A minibinder against a bacterial hydrogenase maturation protease

The starting design was a helical minibinder of 78 residues that lay against its target, a bacterial hydrogenase maturation protease, by way of its fourth and fifth helices.

Target sequence: MRTLLLGIGNDILGDDGVGIYVVREAKKKISHPDLDIVEGLWGGFTILDIIKGYNKVLIVDGVVDESKPIGEVFWVDLEKLRDHRGFEHSHNIHLPTLLEVGDKMGYEMPDVLRVLGISIAFTQEFGGYDKMSEDVKTAIPYATEKVFEVIREWLCI

Starting binder sequence: SIKAELFSIVKANSTAEGIKEDIRKYLTPEVAAEFLKSITKGELLVFKDQLYDEMDKMGYSSDDIEQTILVLVDQLFN

On helix 4, the binder's K41, L44 and L45 gathered around the target's M105, while its D49 and Y52 reached a target loop at H89 and I93. Helix 5 followed the target helix carrying T97, E100 and K104, with salt bridges from the binder's E66 and D74 to the target's R82 and K104, respectively. All structures and outcomes described here were computed rather than measured, and may not reflect real binding.

1. The first variant carried K41T. The binder's K41, on helix 4, lay against the target's M105 and Y107 and hydrogen-bonded to the M105 backbone. Following the edit, the complex showed severely impaired predicted binding, and the starting design was kept. No reliable placement of the binder emerged. Threonine is probably too short to cover those side chains and reach the backbone as lysine did.

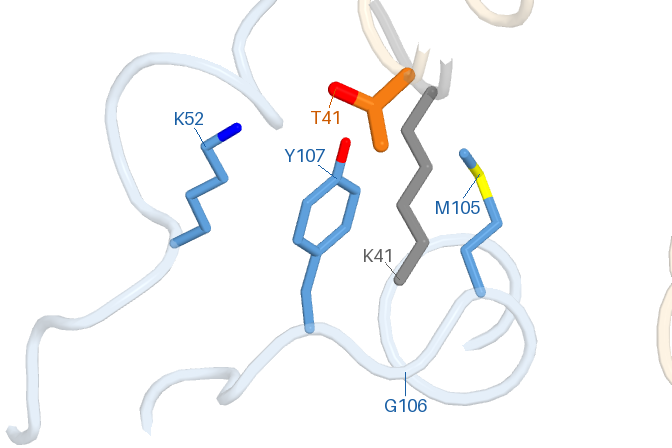
K41T laid onto the earlier design's pose near the target's M105 and Y107, with the old side chain gray, the new one orange and target residues blue. Dashes in these pictures mark polar contacts in a single prediction; some don't hold up in repeat predictions, and the text doesn't count them.

2. D49T and D74H replaced two binder aspartates, one touching the target's H89 and the other paired with its K104. Against the best design so far, predicted binding was judged far worse, and both edits were dropped. The binding pose became uncertain. Losing the salt bridge is a plausible cause, but the two edits could not be separated.

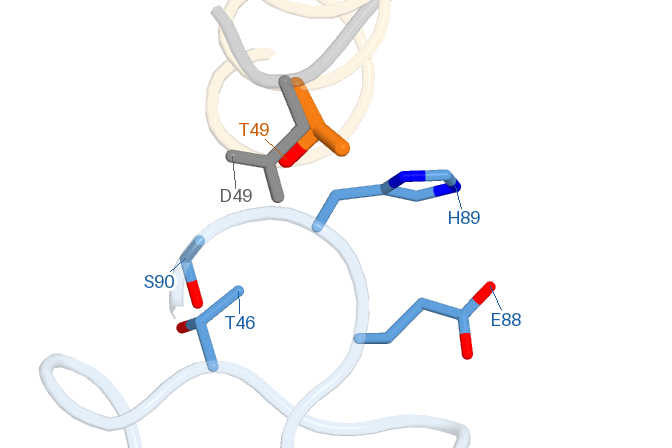
D49T laid onto the earlier design's pose, with the target's T46, E88, H89 and S90.

3. I19A shortened a helix 2 residue with no lasting target contact, and D49N neutralized the aspartate beside the target's H89. This variant was predicted to enhance affinity and became the best design so far. A19 stayed clear of the target, but N49 hydrogen-bonded to the target backbone at G43 and F45, lay against G44, F45 and H91, and bonded to H91 through its own backbone. The binder's L45 picked up the target's F45, T46 and D49, while its L44 eased off M105. An amide can donate hydrogen bonds where a carboxylate cannot, so D49N is the likelier source of the gain, although I19A may have contributed.

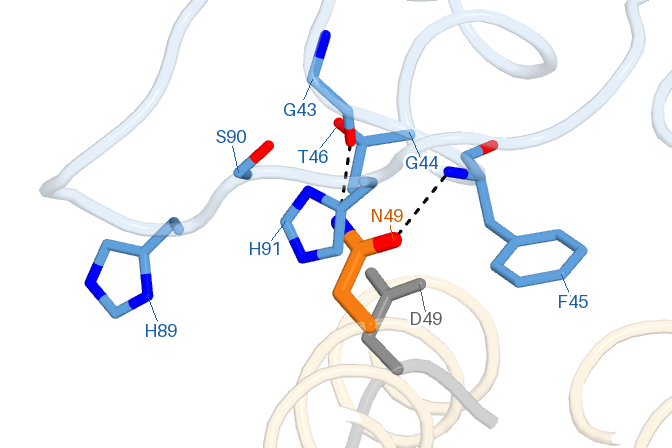
D49N with the target's G43 to T46 and H89 to H91.

4. I69L altered a helix 5 residue that rested on the target's F45. Against the best design so far, it was predicted to make a far poorer binder and was discarded. The model could not settle on a pose. Leucine has the same volume as isoleucine but branches farther from the backbone, so shape may matter here, though the contacts offer no firm explanation.

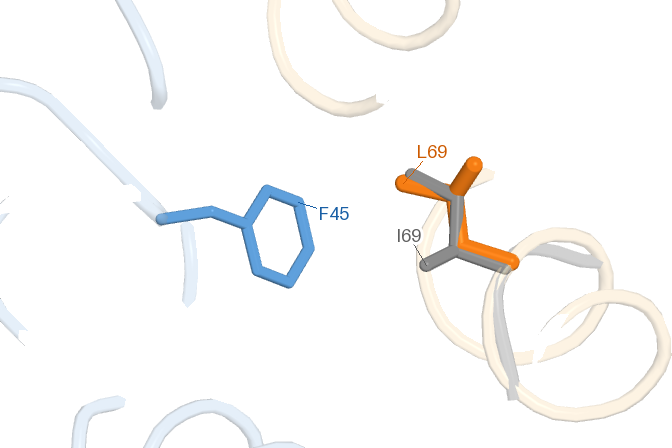
I69L laid onto the earlier design's pose beside the target's F45.

5. K48M replaced a helix 4 lysine that also leaned on the target's F45. In the prediction, this edit strongly favored binding, and it joined I19A and D49N in the best design so far. M48 kept F45 and also reached the target's V101. Methionine offers a long, flexible chain without lysine's charge, which probably suits a position where both partners are hydrophobic and a charge would be costly to bury.

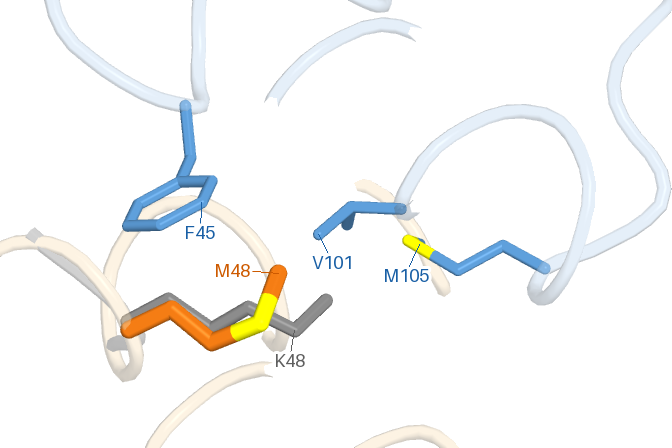
K48M with the target's F45, V101 and M105.

6. L70Q put an amide on helix 5, where leucine had lain across the target's T97, E100 and K104. The model left the interface about as strong as before, and the edit was not kept. Q70 held on to T97 and hydrogen-bonded to E100 but gave up K104, suggesting a fair exchange of packing for polar contact. The binder's M48 also lost the target's V101, so that contact alone is unlikely to explain the value of methionine.

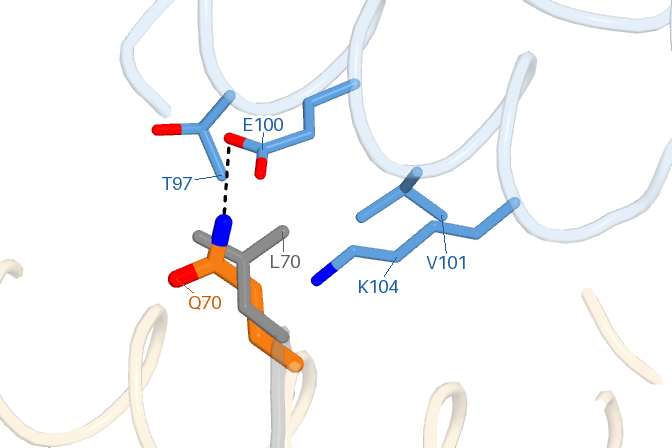
L70Q with the target's T97, E100, V101 and K104.

7. L45Y and V73D came together. The binder's L45 sat among the target's F45, T46, L48, D49 and M105, and its V73 touched the target's K104. Following these edits, predicted binding was badly impaired, with no dependable pose, and neither was retained. Tyrosine may have been too bulky for so enclosed a site, or aspartate may have put charge where a nonpolar surface was needed.

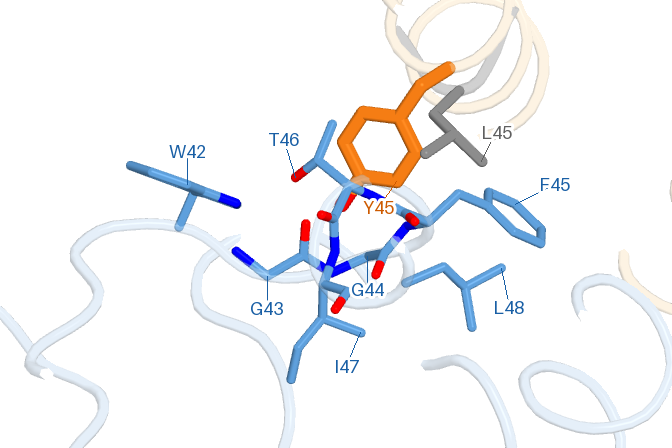
L45Y laid onto the earlier design's pose, with the target's W42 to L48.

8. S62N enlarged a helix 5 residue that only grazed the target's R82, N92 and H94. Its predicted binding was judged roughly equivalent to that of the best design so far, which stayed in place. N62 merely brushed R82 and N92, as might be expected of a position on the rim.

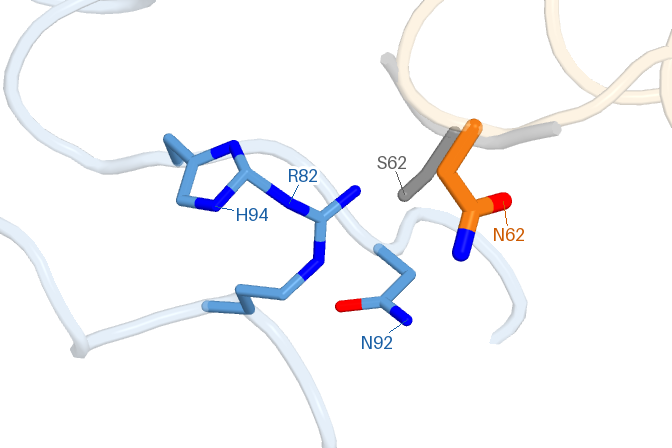
S62N with the target's R82, N92 and H94.

9. M48I and L70F changed the binder's methionine against the target's F45 and V101, and its leucine against T97, E100 and K104. The pair was predicted to lower affinity and was set aside. I48 touched only F45, and F70 only E100. The binder's N49 lost its backbone bond to the target's H91, and its D74 no longer packed against K104. New contacts from the binder's L45 to Y107 and from its V73 to V101 evidently did not compensate. Both replacements were hydrophobic, so poorer fit seems the likely trouble, at one site or both.

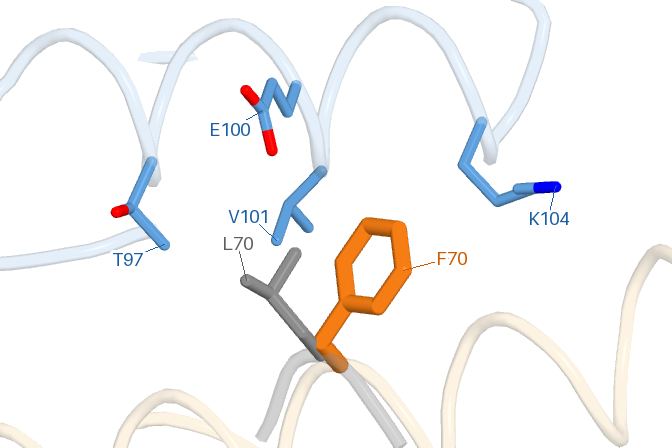
L70F with the target's T97, E100, V101 and K104.

10. L45M and M48Q altered neighbors on helix 4, the leucine spanning five target residues and the methionine on the target's F45 and V101. Against the best design so far, they were predicted to give a poorer binder, and both were dropped. M45 kept all of leucine's partners and added Y107, whereas Q48 retained only F45. The binder's L44 and L70 also gained the target's M105 and V101, respectively. A polar amide on a hydrophobic patch is the more obvious suspect, but neither edit was tested alone.

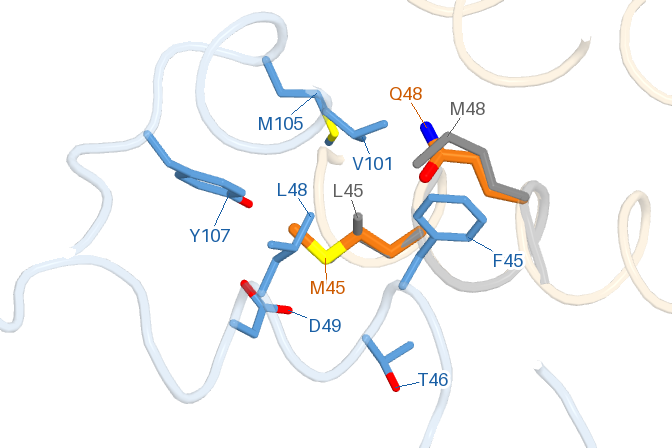
L45M and M48Q with the target's F45, T46, L48, D49, V101, M105 and Y107.

11. K41L and F77D changed the binder's lysine on the target's M105 and Y107, and its phenylalanine on K104 and M105. Together they disfavored binding in the prediction and were not carried forward. L41 lay against the target's K52, M105 and Y107 but could not make the hydrogen bond to the M105 backbone. D77 scarcely reached K104, despite the opposite charge, although the binder's L44 regained M105. Either the missing bond or the missing aromatic cover could account for the decline.

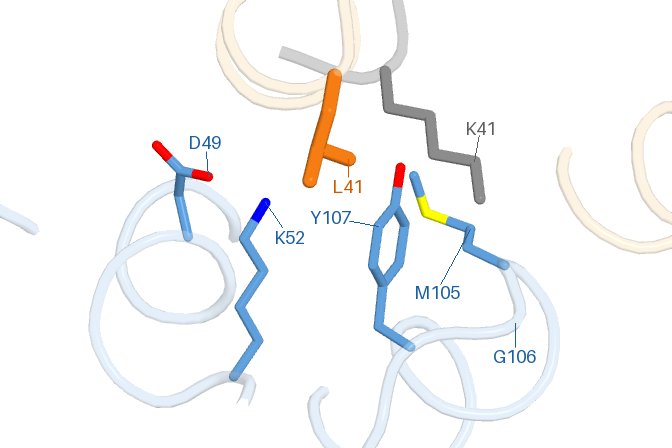
K41L with the target's D49, K52, M105, G106 and Y107.

12. I69V trimmed the binder's contact with the target's F45, while F77W enlarged the ring on K104 and M105. The model left the interface at much the same strength, so the best design so far stood. V69 still met F45, and W77 kept M105 but not K104. Valine shares isoleucine's branch near the backbone, which may be why it was tolerated in this pair when leucine alone was not.

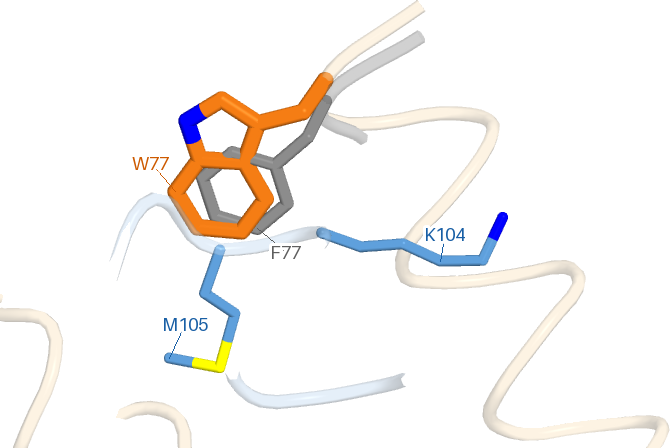
F77W with the target's K104 and M105.

13. K41N and N49L replaced two binder residues that hydrogen-bonded to the target backbone, at M105 and F45 respectively. Following these edits, the complex showed impaired predicted binding, and neither was kept. N41 still touched M105 and Y107, and L49 lay on G44 and F45, but both of those bonds were gone. So were position 49's links to the target's H91 and the packing of the binder's D74 on K104. Contact alone apparently did not substitute for hydrogen bonding, though each edit's share is unknown.

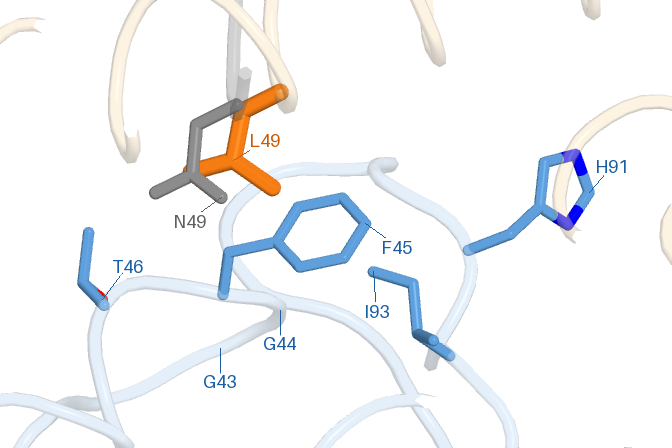
N49L with the target's G43 to T46, H91 and I93.

14. S62V returned to the binder's serine at the fringe of the target's R82, N92 and H94. Predicted binding was judged about equal to that of the best design so far, and serine stayed. V62 did settle against H94, but a small contact at the edge probably adds little.

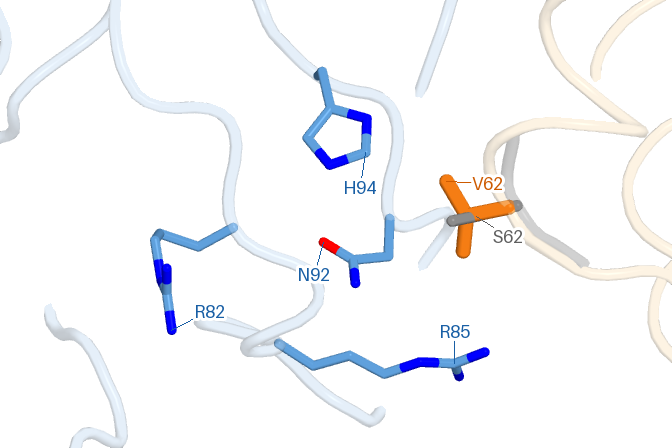
S62V with the target's R82, R85, N92 and H94.

15. K41R and D53T changed the binder's lysine at the target's M105 and Y107, and a helix 4 aspartate that touched and hydrogen-bonded to H91. The variant was predicted to preserve affinity, more or less, and was not adopted. R41 reproduced lysine's contacts, including the bond to the M105 backbone, and T53 kept the H91 bond without the packing. Of the replacements at position 41, only arginine visibly retained that bond, consistent with a need for a long donor.

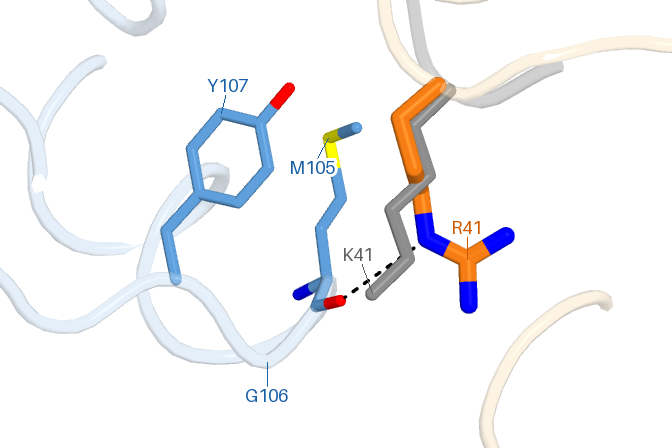
K41R with the target's M105, G106 and Y107.

16. L44I changed a binder residue that just skimmed the target's M105, and D63E lengthened a helix 5 aspartate paired with the target's R82. Against the best design so far, the binder was predicted to be essentially unchanged, and neither edit was kept. I44 made fuller contact with M105, while E63 no longer held the target. Either both contacts were minor or the changes offset each other.

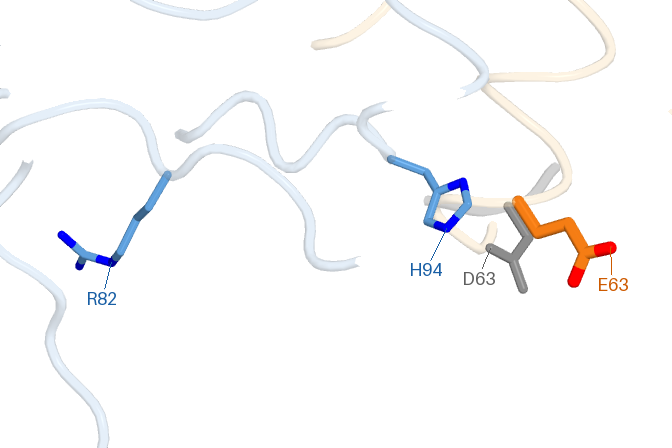
D63E with the target's R82 and H94.

The best design overall was the fifth variant, carrying I19A, K48M and D49N. It was predicted to bind far better than the starting design, with a confidently modelled interface.

Final binder sequence: SIKAELFSIVKANSTAEGAKEDIRKYLTPEVAAEFLKSITKGELLVFMNQLYDEMDKMGYSSDDIEQTILVLVDQLFN

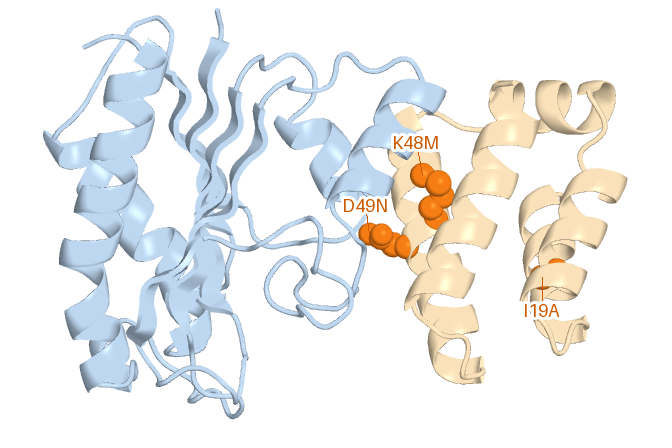
The whole final complex, with the target pale blue, the binder pale orange and the side chains that differ from the start as orange spheres.

For this target, the predictions favor a nonpolar center around its F45, V101 and M105. On the binder, that means leucine at 45, methionine at 48 and isoleucine, or perhaps valine, at 69. K48M was the only gain traced to a single edit. Around that center they favor hydrogen bonds to the target backbone, from a long lysine or arginine at binder position 41 and an asparagine at 49. The binder's Y52, D53 and E66 held the target from H91 to T97, although Y52 and E66 were never varied. Its V73, D74 and an aromatic ring at 77 covered the target's K104 and M105. Binder positions 44, 53, 62 and 63 accepted modest changes, and 70 accepted glutamine.

The predictions argue most directly against threonine at binder position 41, leucine at 69 and lysine at 48. On the weaker evidence of paired edits, they also discourage tyrosine at 45, isoleucine or glutamine at 48, phenylalanine at 70, aspartate at 73 or 77, and giving up the hydrogen bonds at 41 and 49 or the salt bridge at 74.